The surface that the binder covered was mostly helical, with some loop residues alongside, and it mixed nonpolar side chains with charged ones. It belonged to an archaeal HTH MarR-type domain-containing protein, and the binder was a nanobody. All structures and changes in binding described here came from a computer model, and none was measured.

Target sequence: MKKRESLVLDEKDDKAVQIFTDLGMPKNMAKTLLYLSQVPECKSVDIEQCANMRQPEVSNTINELRRRGWVKKRDLKKKSKGRPIHIYKPTTNLSEIIKTFEQEKLKEIECVKNDISELKNIIASR

Starting nanobody sequence: QVQLVESGGGLVQAGGSLRLSCAASERLFGIRARGWFRQAPGKEREFVAAINLVGDTTDYADSVKGRFTISRDNNKNTISLQMNSLKPEDTAVYYCAAGLRSMFPGLEEYYDHWGQGTQVTVSS

This is the structural model for those sequences.
Amino acid sequence: MKKRESLVLDEKDDKAVQIFTDLGMPKNMAKTLLYLSQVPECKSVDIEQCANMRQPEVSNTINELRRRGWVKKRDLKKKSKGRPIHIYKPTTNLSEIIKTFEQEKLKEIECVKNDISELKNIIASR
Amino acid sequence: QVQLVESGGGLVQAGGSLRLSCAASERLFGIRARGWFRQAPGKEREFVAAINLVGDTTDYADSVKGRFTISRDNNKNTISLQMNSLKPEDTAVYYCAAGLRSMFPGLEEYYDHWGQGTQVTVSS
């Protein structure tokens, strides 16, 4: 009974979205990841409804998640309708995604540290 | 203010190649990503290719993968887009962009600086 009817993001999800965005993740990306972590698979319309996103925003977000390797797509053939139905599924759990996010953030911090060190060297040598 | 300037656009026959370049007016400190986007008439701007400068990785839209190659020069001031096996559907204004964040280089909101665009037209 909780599958489709429990698709609205809750207060804990809203807090997580805020933390992700404060750390530099786009808001739509964070909302989509939180939703995907709570379902085994979905269609783009499910993300539109649950995350309150327009279809172009869903498409852009999903394509980026696919490029990252965090979401995969499969197509259901429709014998009588024409267009295939795209089904999206997380490739891993949210805990592993957060670990990867953390590692990439730490690399960015290392770049900042290196810039500061270079600045200190320039100033000291003058 | 940083200005990005695209060059290398033009008219080309289907199956042909073009190389776009994007130069920055001054050295880009703090930039973590460089990218290319395109917009065909009446359509939304779409992602084409990007370099994540933190990890030296590249990403491509599905529609151009295997045909387009993004690259940068040694001083990181100029990036290029080599476009091979061009198709009429590649016709668009191509924009280069630079951003302070690198984690999701396919998303427009990650880019803080944009060029004016260069027209690419691929004839049948």

Positions are numbered sequentially along each chain, without an antibody numbering scheme. At the start, the binder's CDR3 loop lay across the target from G24 and P26 to E64, R68, W70 and F101, while CDR2 reached the target's K107 and C111. Each design was compared with its parent, the best sequence up to that point.

The first design carried Y110S in CDR3, and predicted binding was improved. The tyrosine had hydrogen-bonded to the backbone of the target's G24 and rested against P26, whereas serine kept no lasting contact. The contacts do not explain the gain. This design became the parent.

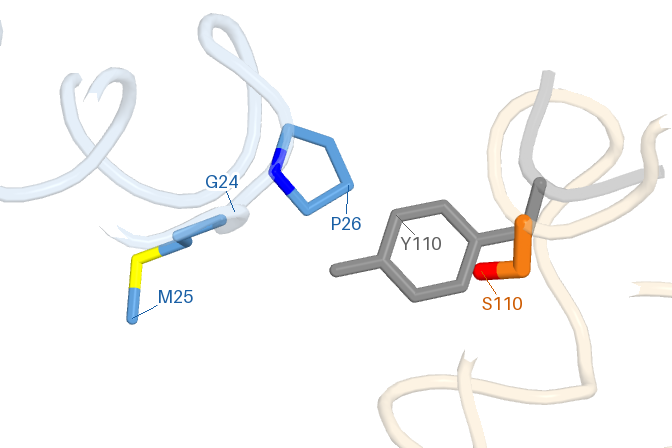
Y110S beside the target's G24, M25 and P26, with the old side chain in gray, the new one in orange and target residues in blue. Dashes in these pictures mark polar contacts in a single prediction; the text follows the consensus of the predictions, so the two can differ.

With S102T and L107S together in CDR3, the modelled interaction got weaker. Threonine gained a hydrogen bond to the target's E108, which serine had only grazed. However, L107 had covered the target's P26, M29, N60 and E64, and its small replacement reached only P26. The lost packing may have outweighed the new bond, though the changes were not tested separately.

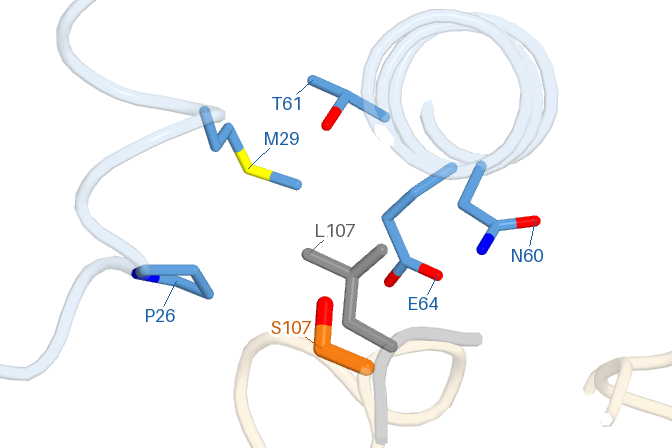
L107S with the target's P26, M29, N60, T61 and E64.

F104L, also in CDR3, made the nanobody much less likely to bind, by the model. The phenylalanine had nestled among the target's M25, P26, M29, E64, R68 and W70, and with leucine the model could not place the binder reliably. Leucine is also hydrophobic, so the size and flat shape of the ring probably mattered.

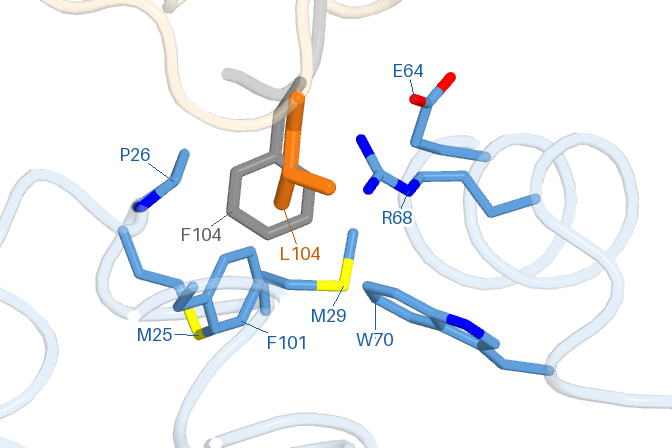
F104L among the target's M25, P26, M29, E64, R68, W70 and F101.

Pairing R32H in CDR1 with L107N was computed to be strongly unfavorable. In the parent, R32 had touched the target's C111 and formed a salt bridge with D115, while L107 covered the patch around P26 and M29. No trustworthy complex emerged. A polar amide seems a poor substitute for leucine there, but either change could have contributed.

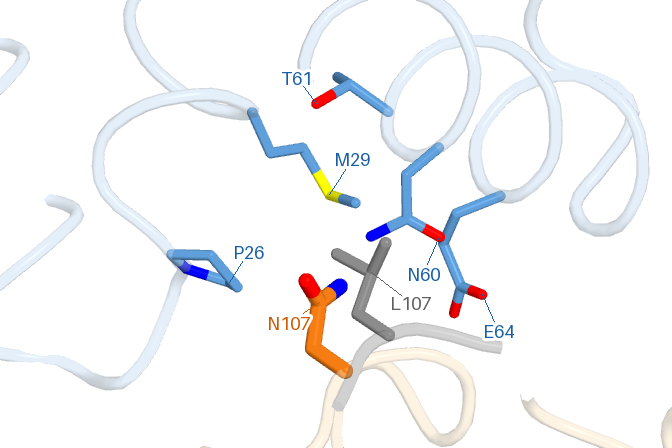
L107N with the target's P26, M29, N60, T61 and E64.

Predicted binding fell sharply with G106Y in CDR3. The glycine backbone had hydrogen-bonded to the target's E64, and the variant had no dependable docked position. Glycine lets a loop turn tightly and approach a surface closely, so a tyrosine may have crowded the site or distorted the turn.

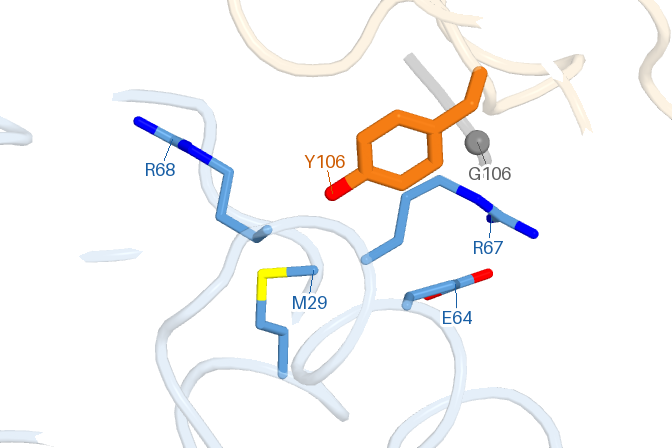
G106Y near the target's M29, E64, R67 and R68.

R32A left predicted binding essentially unchanged. Alanine gave up the arginine's contacts with the target's C111 and D115 and only brushed E108. Meanwhile the binder's L53 met the target's C111, and its V54 and D56 engaged K107, although some packing was lost elsewhere. These shifts may have offset one another. The parent was retained, with its arginine.

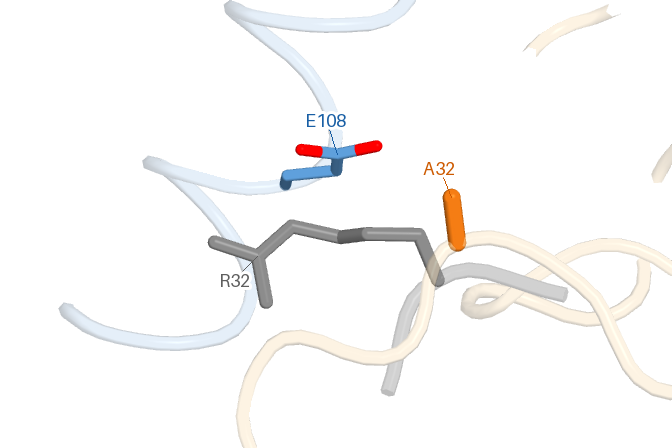
R32A near the target's E108, with the old binder superimposed on the new pose.

The design with F104V was far less likely to bind, by the model. No credible arrangement replaced the ring's contacts with the target's M25, M29, W70 and their neighbors. Valine is short and branches close to the backbone, so it presumably could not fill the same space.

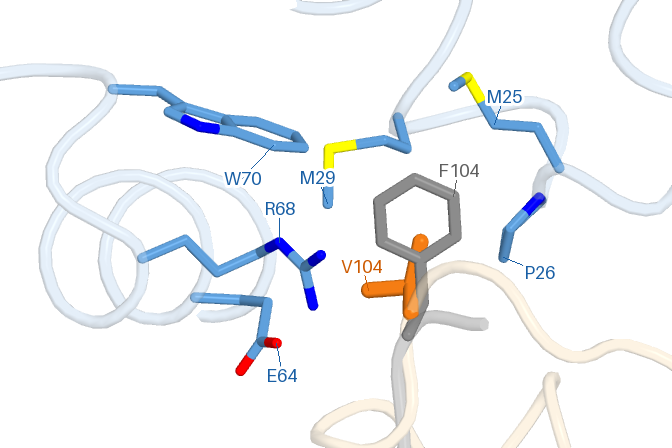
F104V among the target's M25, P26, M29, E64, R68 and W70.

Combining M103L in CDR3 with the reversion S110Y reduced predicted binding. Leucine kept methionine's packing on the target's F101 and E104 and added a backbone hydrogen bond to R68. Tyrosine regained the target's G24 and P26, but the binder's L107 lost the target's N60, and its E109 lost P26. The result agreed with the earlier preference for serine at 110, leaving the effect of M103L uncertain.

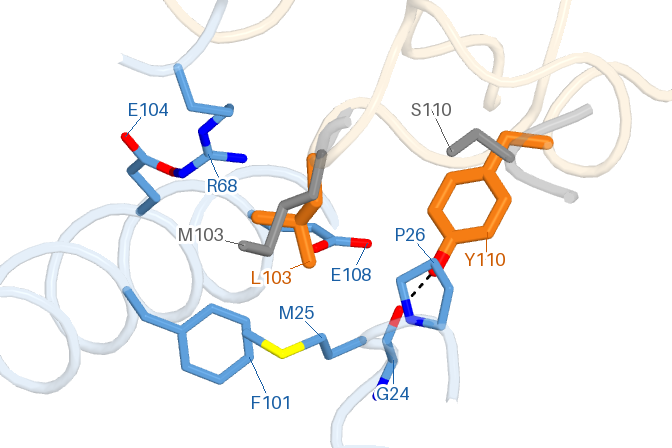
M103L and S110Y with the target's G24, M25, P26, R68, F101, E104 and E108.

S102L with G106P weakened the modelled interaction greatly, and the binder's placement became uncertain. S102 had scarcely reached the target's E108, whereas G106 had bonded to E64 through its backbone. Proline restricts a loop and has no amide hydrogen to donate, making it a plausible cause, though not an isolated one.

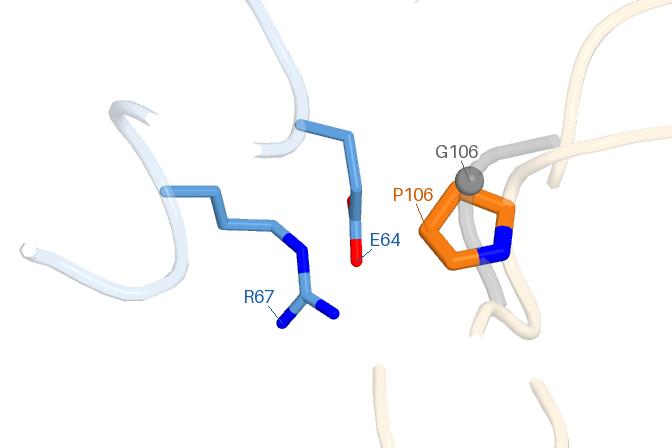
G106P beside the target's E64 and R67.

For F104R, the computed effect was very unfavorable. The model found no convincing complex once the ring's packing was gone. Arginine is long enough to enter the site, but burying its charge among the target's methionines and W70 would probably be costly.

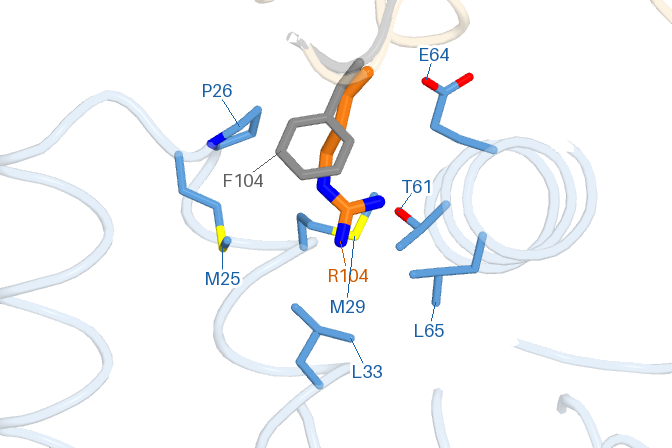
F104R near the target's M25, P26, M29, L33, T61, E64 and L65, with the variant superimposed on the earlier design's pose.

P105Q in CDR3 made the nanobody more likely to bind, by the model. Both proline and glutamine only skimmed the target's E64. Elsewhere, the binder's R101 gained a hydrogen bond to the backbone of the target's G24 and V54 settled against K107, although the binder's D59 came near the similarly charged E64. Removing proline's constraint may have let the loop seat better. The new parent carried Y110S and P105Q.

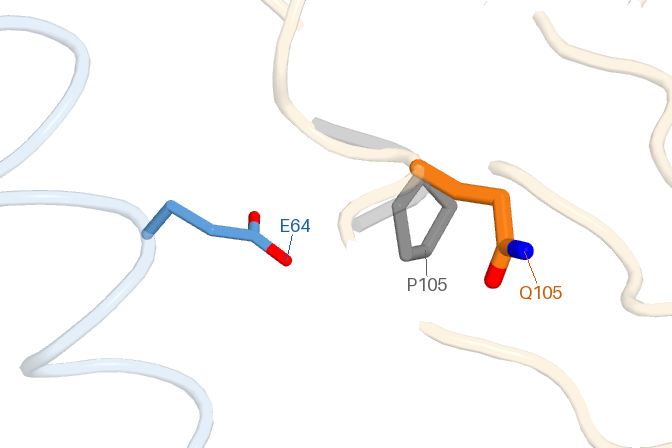
P105Q next to the target's E64.

When L107N was combined with S110Y, predicted binding dropped steeply. L107 had still covered the target's P26, M29, N60 and E64, with S110 just brushing P26, and the variant could not be positioned with confidence. Both designs containing L107N had now behaved this way, which cast suspicion on asparagine, although each included another change.

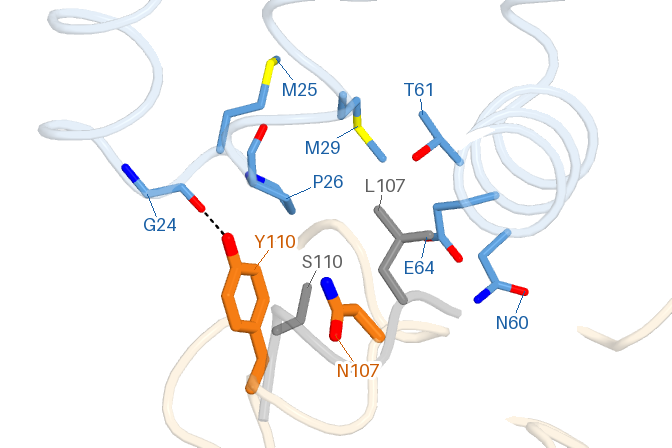
L107N and S110Y with the target's G24, M25, P26, M29, N60, T61 and E64.

The modelled interaction became much weaker with F104N. In this parent the ring had also reached the target's F101, and asparagine yielded no reliable binding geometry. A small polar amide would be expected to leave this largely nonpolar pocket poorly filled.

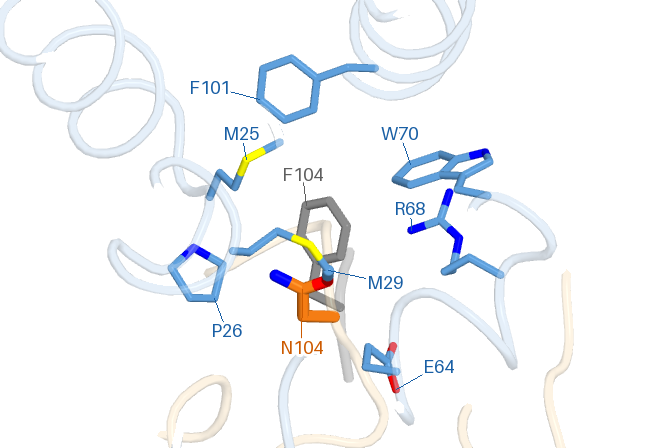
F104N among the target's M25, P26, M29, E64, R68, W70 and F101.

R32L together with F104Y greatly reduced predicted binding, and no well-defined complex remained. R32 had made only glancing contact with the target's E108 and V112, while F104 had occupied the pocket. Tyrosine's hydroxyl may have lacked room or a partner there, but a role for R32L could not be excluded.

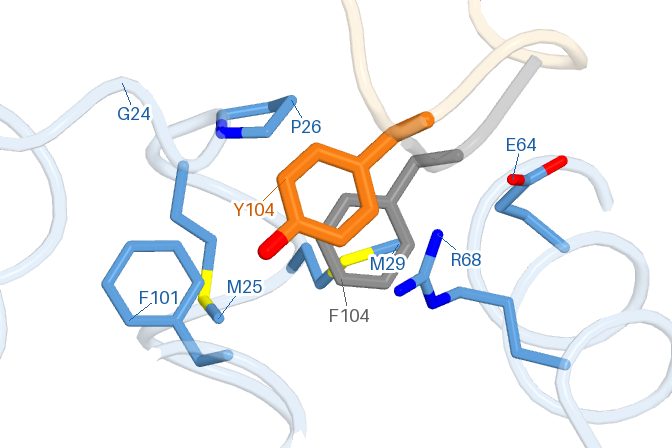
F104Y with the target's G24, M25, P26, M29, E64, R68 and F101.

L107F was computed to be unfavorable. Phenylalanine retained leucine's partners and added the target's T61, and the binder's E109 gained a hydrogen bond to the target's N28. However, the binder's F104 lost contact with the target's F101. The larger residue may have nudged the neighboring ring out of its best position, so broader contact need not mean a better fit.

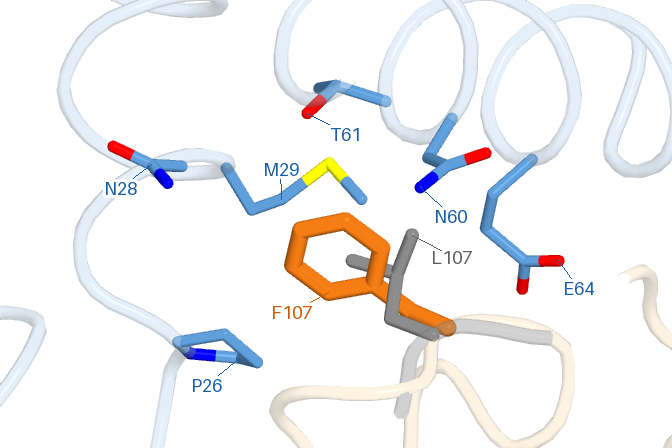
L107F with the target's P26, N28, M29, N60, T61 and E64.

With R101H and S102Y in CDR3, the modelled interaction got stronger. Arginine had bonded to the backbone of the target's G24. Histidine instead bonded to the L23 backbone and to K105, while lying against L23 and G24. At 102, serine's hydrogen bonds to the target's E108 gave way to tyrosine packing on E104. The binder's R32 now met the target's E108 and its N52 bonded to E104, while M103 and F104 shed some contacts. A compact, largely neutral histidine may suit the neighborhood of a lysine better than arginine, but neither change could be credited alone. Both joined the parent.

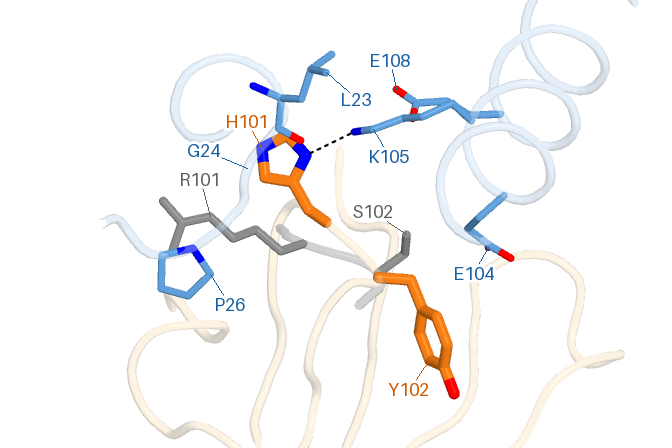
R101H and S102Y with the target's L23, G24, P26, E104, K105 and E108.

R32E left the nanobody much less likely to bind, by the model. In this parent, arginine had formed a salt bridge with the target's E108. Glutamate held no persistent contact, and the binder's Y60 lost its backbone bond to the target's R67. Since alanine had been tolerated in an earlier parent, the penalty may have reflected repulsion from E108, or a salt bridge that mattered more in the new arrangement.

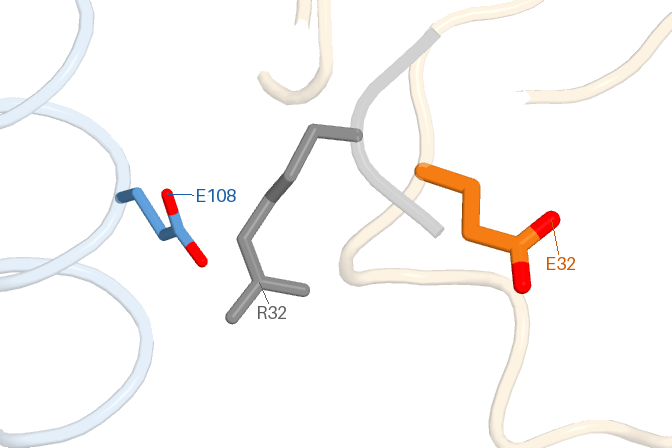
R32E near the target's E108.

D59L in CDR2 caused a large fall in predicted binding. Aspartate had formed a salt bridge with the target's R67, which leucine could only lean against. Despite added packing from the binder's E44 and Y102, its N52 lost the target's E104 and its R32 lost packing on E108. The charge pair probably helped hold the nanobody in position.

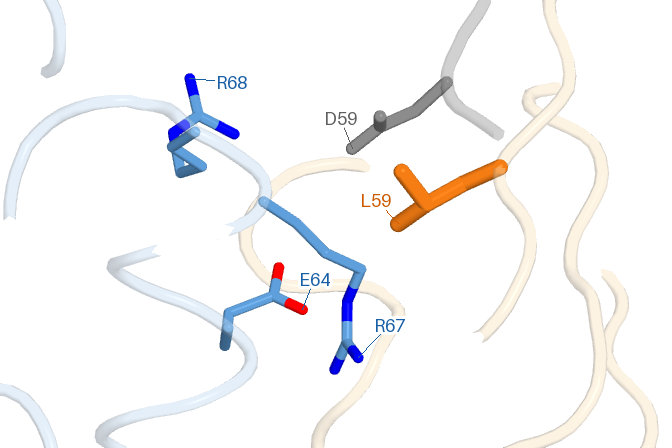
D59L with the target's E64, R67 and R68.

The best design overall carried R101H, S102Y, P105Q and Y110S, all in CDR3. Its predicted binding was greatly improved over the start, although the model was only moderately confident of the interface.

Final nanobody sequence: QVQLVESGGGLVQAGGSLRLSCAASERLFGIRARGWFRQAPGKEREFVAAINLVGDTTDYADSVKGRFTISRDNNKNTISLQMNSLKPEDTAVYYCAAGLHYMFQGLEESYDHWGQGTQVTVSS

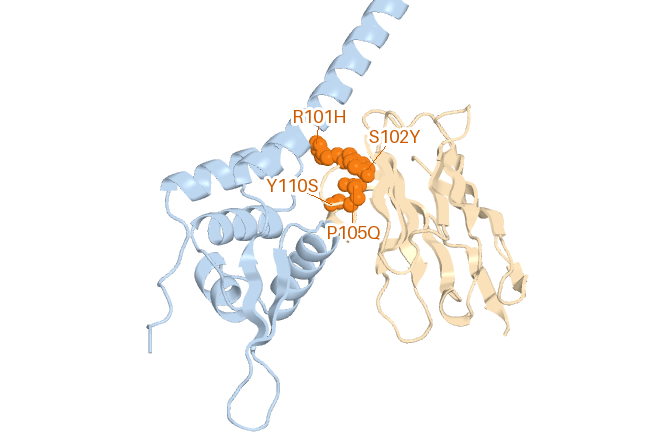
The final complex, with the target in pale blue, the binder in pale orange and side chains that differ from the start as orange spheres.

Against this target, the predictions favored above all a phenylalanine at binder position 104, filling the pocket finally lined by the target's M25, M29, L33, E64, L65, W70 and F101. Beside it, they favored glycine at 106, with its backbone bonded to the target's E64, and a medium-sized hydrophobic leucine at 107 over P26 and N60. Glutamine was preferred to proline at 105, serine to tyrosine at 110, and histidine and tyrosine as a pair at 101 and 102, facing the target's L23, K105 and E104. Around this core, the model favored complementary charges, with the binder's D59 opposite the target's R67 and its R32 opposite E108.

The predictions argued against smaller, polar or charged replacements at binder position 104, bulk at 106, a larger ring at 107, an acid at 32 and replacing the acid at 59 with a hydrophobic residue. Tyrosine at 104, proline at 106 and polar residues at 107 also looked unpromising, but were seen only alongside other changes.